# Side-chain swaps in a minibinder against a DUF2505 domain-containing protein

The surface this binder covers on the DUF2505 domain-containing protein is a patchwork of helices, strands and loops, with many nonpolar side chains and some polar and charged ones. The binder is a helical miniprotein of 82 residues.

Target sequence: MPTPLKVTQQYDAPAAEVFALYNDRDFIQGRLDDSGALDPKVQAFEPTEDGVTIVTRQAIPASVLPSMVASMIQGDPATERTETWKADGEGYTADFLLTVKGAPATIKGTMSLVNAGPGSTLTVVGTAAVPIPLFGSKIEGVIAKQITELLAMEETYTRARLAG

Starting binder: MSILEEFEEIVEELVEEGNPKEALFALIIFAFFFRQAAYLGAFRYTKDNGKDEKVDKGEVSEELRKAFRIIRNMYEILKERR

Modelled complex:
Amino acid sequence: MPTPLKVTQQYDAPAAEVFALYNDRDFIQGRLDDSGALDPKVQAFEPTEDGVTIVTRQAIPASVLPSMVASMIQGDPATERTETWKADGEGYTADFLLTVKGAPATIKGTMSLVNAGPGSTLTVVGTAAVPIPLFGSKIEGVIAKQITELLAMEETYTRARLAG
Amino acid sequence: MSILEEFEEIVEELVEEGNPKEALFALIIFAFFFRQAAYLGAFRYTKDNGKDEKVDKGEVSEELRKAFRIIRNMYEILKERR
């Protein structure tokens, strides 16, 4: 059974102002850079009438891996994060997917950005799945913890841009 | 328990009970998530202490180097069993 994750972020600005940041390619690049992503790229940024599709990537260059590990993989190990945002009432929702090239790890779910009084709340609900016998659920737990920490850092980055 | 400590426990179990294919998958997964955890820890310490410094792009942190040594040792042990 995949490991569930649920994370919330709180903002002092309405959902539309937060989404305006998500719908800004420079903001997305900055958020990715701030996370410490290795070899980070915004692979796709495609605004639509009422949303945006965002694909970001990071990779570990094979040259920084032990040579025997590098010889067992094809190309640089990479993760890809896809967010497909759309308007939903006065707020916004997204499907998200994060995959790891070369390993059986899938993190997926939904995000909901809604007004909360004068501010807004982002709610991320999803699962981490690593279908490895005996060890998968423990690895899923570490992933869920790490994603929770990443999203907290993204919250801090976003708050700083809303204030300024 | 820190994410590093949880990672180390999983590595120890993989050495004892895992196989080379599972070890390879774990190495790839851990390389991404452990590296990011080490980076986030370093970034937060700098920010919390009032410093406006960022970790250099592409620089391997001490925690990341430690993680790769653990993963490499696990792989060597498991490869020897084959």

Every structure here, and every gain, loss or tie, is computed rather than measured. Each variant is built on the best design so far, the current lead, and compared with it.

## F32P and R44E

For the F32P/R44E variant, predicted binding improves greatly. The starting design has no reliable placement, but now Pro32, in binder helix 2, rests against target Pro77, Ala78 and Thr79, and its backbone hydrogen-bonds to target Gln58. Binder Glu44 makes no lasting contact. The compact proline may fit better than phenylalanine, though neither swap is tested alone. Both carry forward.

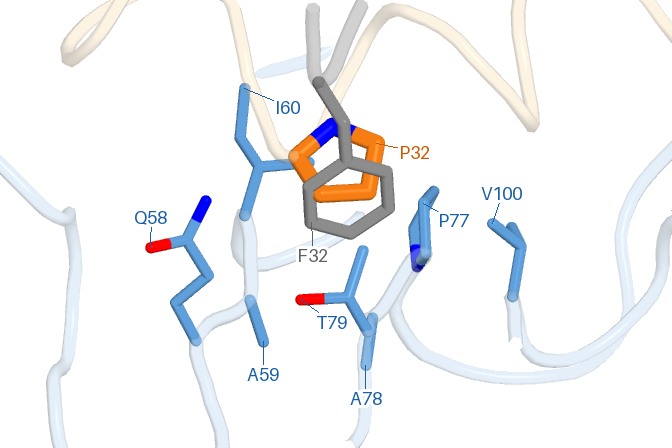
F32P, with the old side chain gray, the new one orange and target residues, including Gln58, Pro77 and Thr79, blue. In every panel, a dashed line is a polar contact in that particular model; the discussion ignores those that don't recur across predictions.

## E17A and L40I

The predicted binding outlook for E17A with L40I is positive. In binder helix 1, Ala17 touches target Phe135, whereas glutamate had no steady partner. Binder Ile40 meets target Glu149 and Met153, as leucine did. Removing a charge beside an aromatic ring could help, as could the new branching. Both swaps stay.

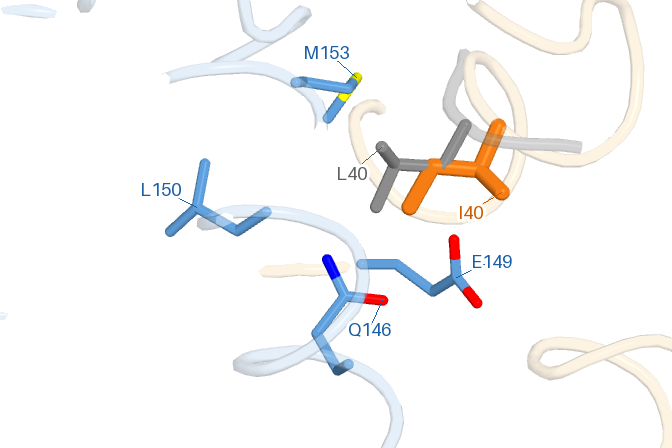
L40I beside target Gln146, Glu149, Leu150 and Met153.

## I3L and R35P

The I3L/R35P variant's computed affinity falls far below the current lead's. Binder Leu3 still lies against target Lys145 and Gln146, but Pro35 loses arginine's hydrogen bonds to the backbone of target Gly36 and Ala37. Proline cannot donate such bonds and may strain helix 2, although either swap could be responsible. Neither is kept.

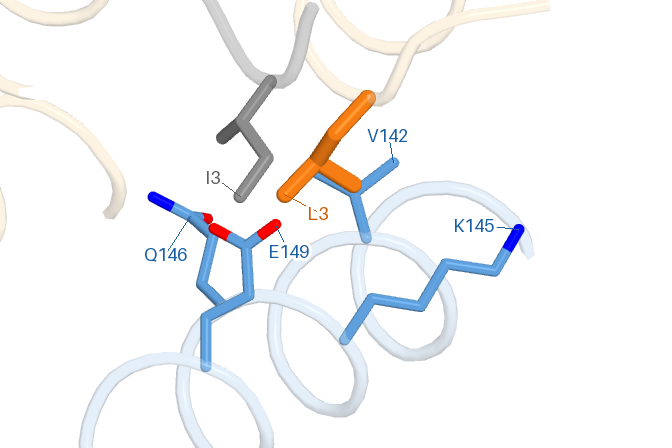
I3L near target Val142, Lys145, Gln146 and Glu149.

## R35F

Under R35F, modelled binding is worse. The ring lies against target Leu38 and Ile60, but cannot hydrogen-bond to the target loop at Gly36 and Ala37. Extra nonpolar contact apparently fails to repay that loss, so the binder retains Arg35.

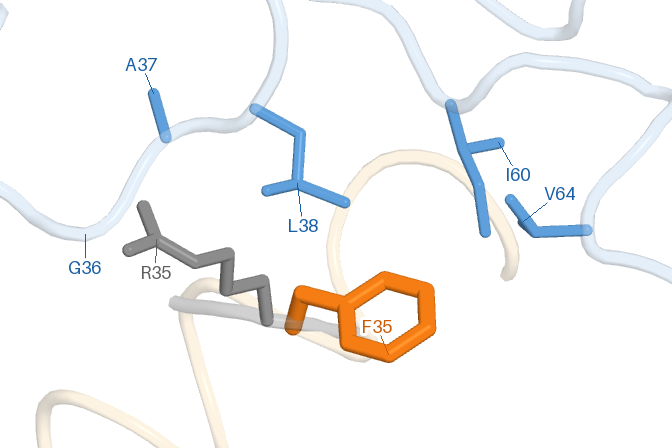
R35F beside target Gly36, Ala37, Leu38 and Ile60.

## K47R and Y75H

Introducing K47R and Y75H increases predicted affinity. Binder Arg47 forms a salt bridge with target Glu149, where lysine had no stable contact. In helix 3, His75 trades tyrosine's contact with target Met68 for a hydrogen bond to the target's Val64 backbone and packing against its Leu65 and Pro66. Either new polar link could explain the gain, and both swaps carry forward.

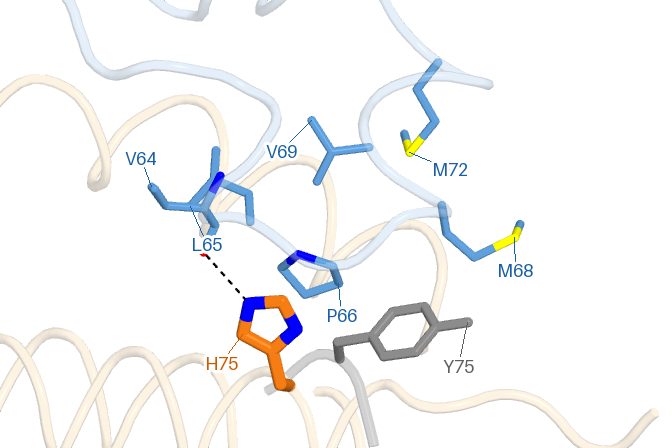
Y75H near target Val64, Leu65, Pro66 and Met68.

## Q36K and Y39H

For the Q36K/Y39H variant, binding is expected to deteriorate sharply. Binder Gln36 hydrogen-bonds to target Ser35, Gln58 and Gln146. Lysine loses these bonds while keeping the backbone link to target Gly36. Binder His39 gives up tyrosine's packing against target Ser35, Gly36 and Met153, and the binder shifts. An amide both donates and accepts hydrogen bonds, which may suit this site, but the two effects cannot be separated. Both swaps are dropped.

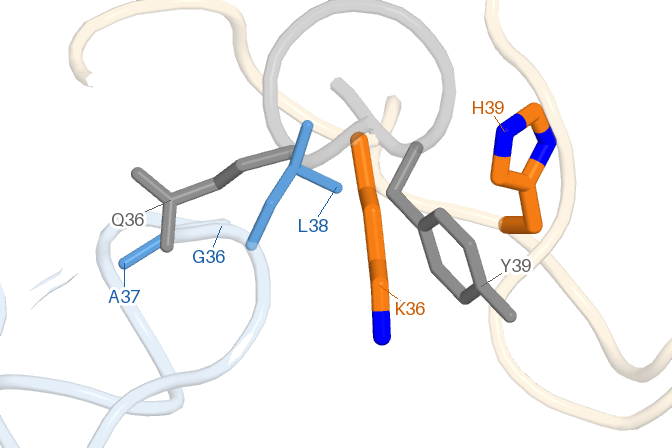
Q36K and Y39H near target Gly36, Ala37 and Leu38, with the old binder laid onto the new pose.

## I29L and F43Y

The computed binding outlook for I29L with F43Y is negative. Binder Leu29 keeps target Ala103 and Ala105 but exchanges Ile139 and Ile143 for Val100 and Val130. Binder Tyr43 keeps target Met153 and loses Ala152. Both give up contact with helical parts of the target, which may be the cost. The current lead stands.

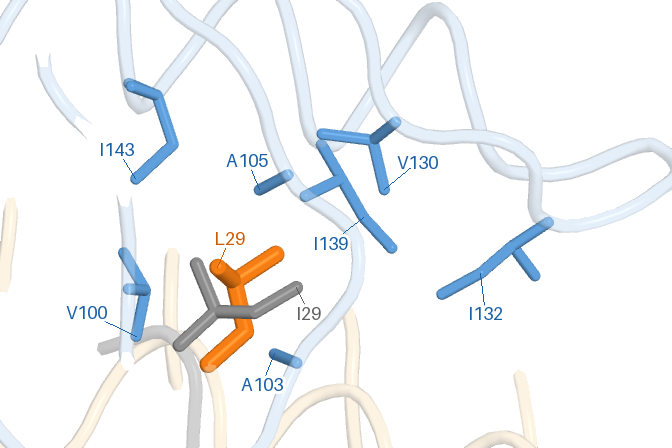
I29L among target Val100, Ala103, Val130, Ile139 and Ile143.

## L24M

The L24M variant's modelled affinity improves over the current lead's. Early in helix 2, methionine preserves leucine's contacts with target Met68 and Met72 and adds Val69. Its longer, flexible chain probably follows this nonpolar patch more closely. The swap is kept.

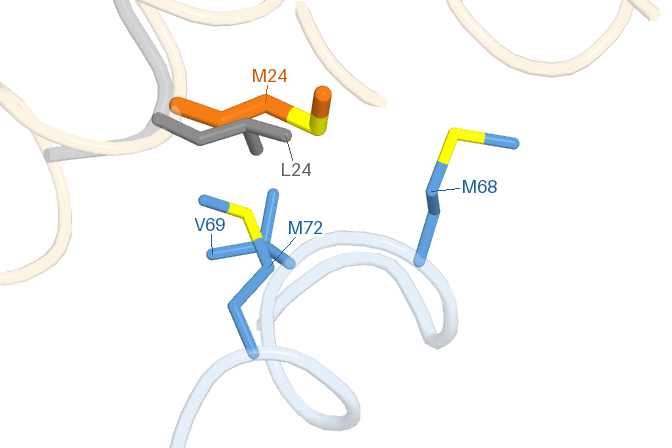
L24M against target Met68, Val69 and Met72.

## T46S

Under T46S, predicted binding is better. Neither threonine nor serine at this helix 2 position touches the target steadily, so local contacts do not explain it. A new hydrogen bond between binder Glu53 and target Thr156 suggests an indirect effect. The serine carries forward.

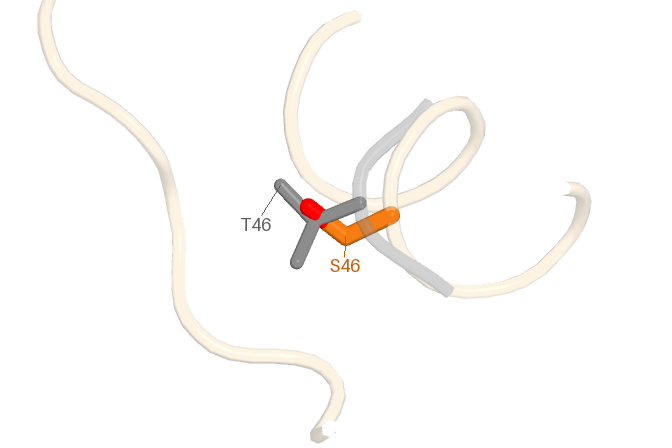
T46S, with no target residue close enough to draw.

## I3L and R35P on the updated lead

Introducing I3L and R35P into this background greatly decreases predicted affinity. Binder Leu3 adds target Glu149 to its neighbors, while Pro35 touches target Leu38 but again forfeits arginine's hydrogen bonds. Binder Gln36 also loses its bond to target Ser35, as it did with this pair before. Both swaps are discarded.

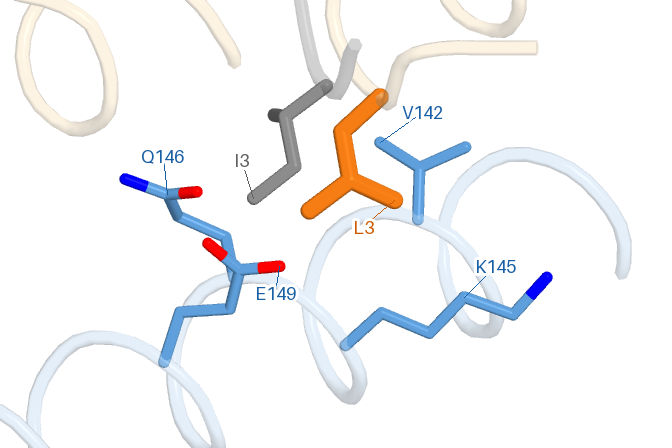
I3L alongside target Lys145, Gln146 and Glu149.

## A31I

For the A31I variant, computed binding deteriorates markedly. The binder's alanine touches only target Ile60, while isoleucine also reaches Leu65 and Pro77. However, neighboring binder residues Leu27, Ile28 and Phe30 lose contacts, suggesting that the added bulk disturbs how helix 2 sits. Alanine stays.

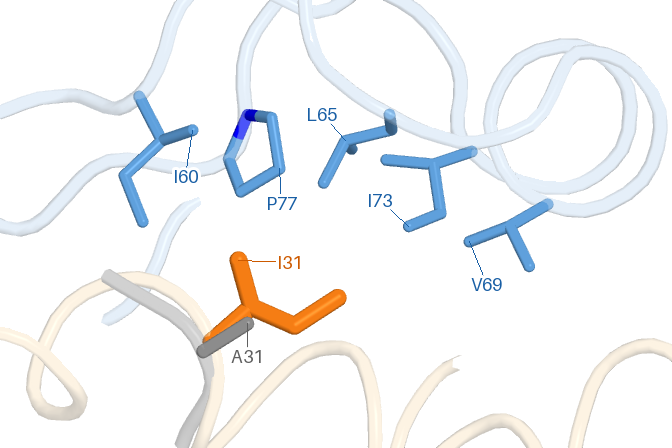
A31I among target Ile60, Leu65 and Pro77.

## R82N

The predicted binding outlook for R82N is roughly neutral. This is the binder's last residue, and neither side chain engages the target consistently, which probably explains the indifference. The current lead is unchanged.

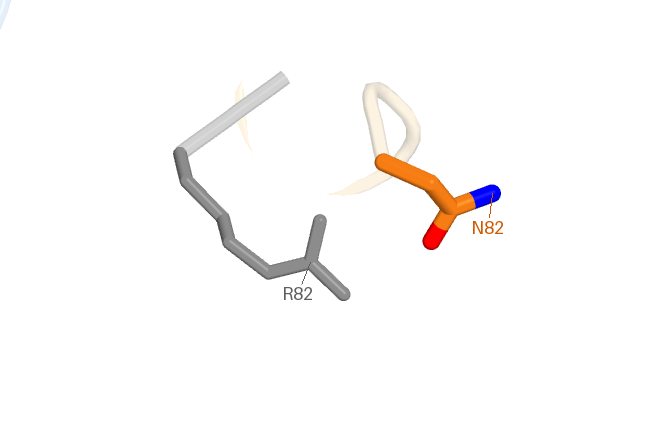
R82N, with the old binder laid onto the new pose and no target residue near enough to draw.

## I3L

With I3L alone, modelled affinity declines steeply relative to the current lead. Both isomers contact target Lys145 and Gln146, so the immediate partners offer no explanation. Farther away, binder Arg35 and Glu53 lose hydrogen bonds to target Gly36 and Thr156, respectively. Altered branching may change how helix 1 settles. The swap is costly even without R35P and is not kept.

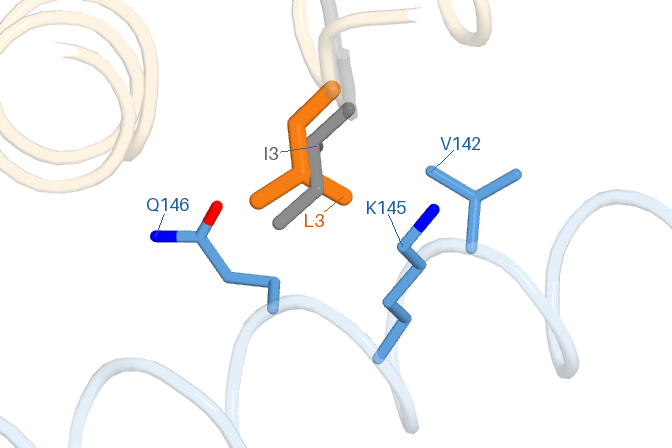
I3L next to target Val142, Lys145 and Gln146.

## I3L and F33M

Under I3L plus F33M, predicted binding is far worse. Binder Leu3 keeps isoleucine's partners. Binder Met33 retains target Thr79 and Gln146, gaining a backbone hydrogen bond to the latter, but loses the ring's contact with target Leu98. Since I3L alone carries a large penalty, methionine's own effect is unclear. Neither swap stays.

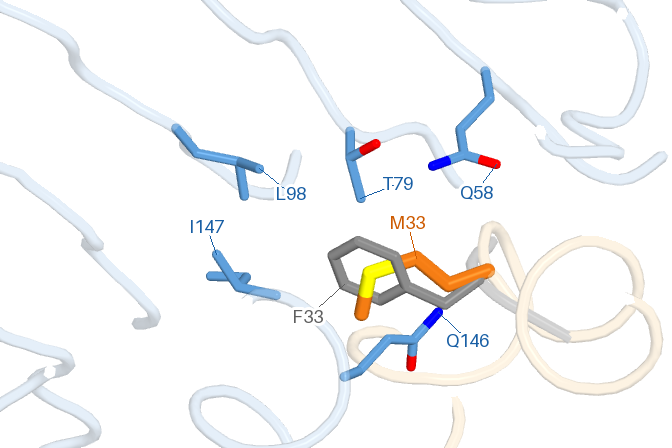
F33M among target Thr79, Leu98 and Gln146.

## E44F and R47H

Introducing E44F and R47H sharply decreases computed affinity. Replacing binder Glu44 removes a like charge beside target Glu149, but replacing binder Arg47 removes the salt bridge to that same residue. Neither newcomer finds a steady partner. Any relief from repulsion seems outweighed, and the pair is dropped.

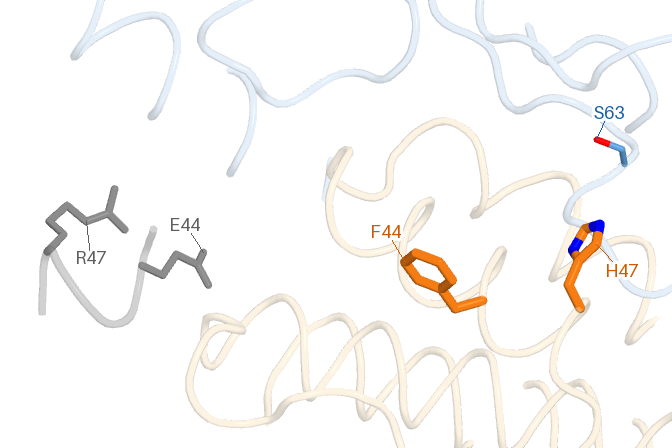
E44F and R47H with target Ser63, the old binder laid onto the new pose.

## E6L

For the E6L variant, binding is predicted to weaken. In helix 1, leucine lies against target Val142 and Lys145, whereas glutamate forms a salt bridge with that lysine. The charge pair appears more valuable than the added packing, so the binder keeps Glu6.

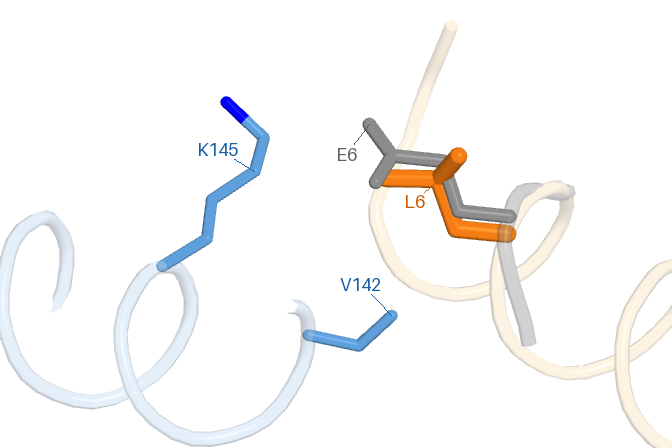
E6L beside target Val142 and Lys145.

## R47H

The modelled binding outlook for R47H is strongly negative. Histidine touches target Thr156 but loses the salt bridge to target Glu149, probably because it is shorter than arginine and mostly uncharged. This swap could account for the E44F/R47H result by itself. Arginine stays.

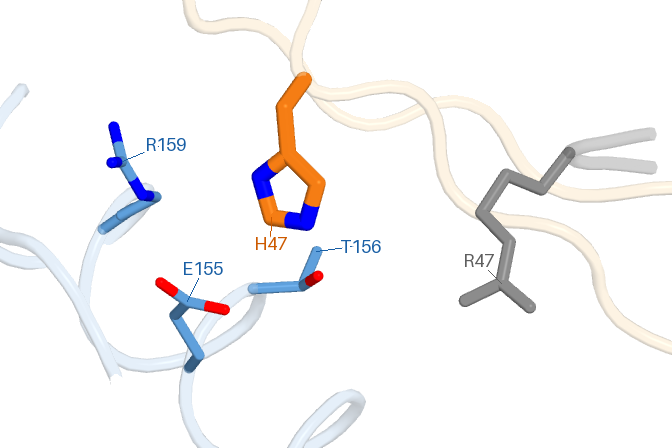
R47H near target Glu155, Thr156 and Arg159, with the old binder laid onto the new pose.

## The resulting design and what the predictions favor

The best design overall is the T46S variant, which also carries E17A, L24M, F32P, L40I, R44E, K47R and Y75H. Its predicted binding is far better than the starting design's, and its interface is modelled with confidence.

Final binder: MSILEEFEEIVEELVEAGNPKEAMFALIIFAPFFRQAAYIGAFEYSRDNGKDEKVDKGEVSEELRKAFRIIRNMHEILKERR

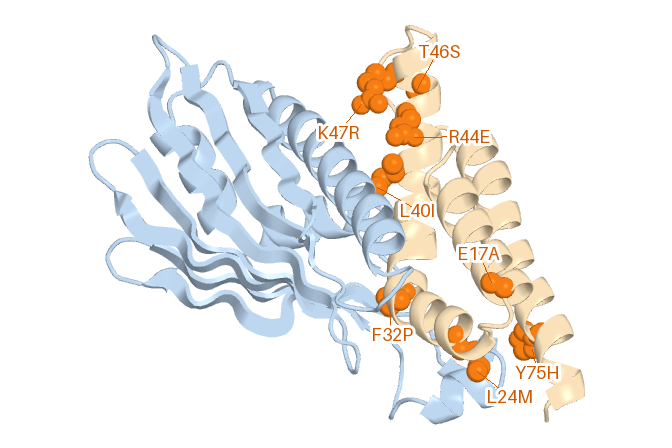
The whole final complex, with the target pale blue, the binder pale orange and side chains that differ from the start as orange spheres.

The predictions favor an interface carried mainly by binder helix 2. Its nonpolar Met24, Leu27 and Ile28 cover the patch around target Val69, with flexible methionine preferred over leucine at 24. Small Ala31 sits against target Ile60, and Pro32, introduced as part of a pair, meets target Pro77 through Thr79. The binder's aromatic Phe33, Tyr39 and Phe43 extend the packing.

Polar groups complete the fit. The favored binder has Arg35 bonding to a target loop backbone, Gln36 linking target Ser35, Gln58 and Gln146, and His75 reaching the backbone of target Val64. Its Glu6 and Arg47 pair with target Lys145 and Glu149, respectively.

The predictions argue against trading the binder's charged side chains at 6, 35 or 47 for nonpolar or mostly neutral ones, adding bulk at 31, or replacing Ile3 with leucine, however conservative that swap looks.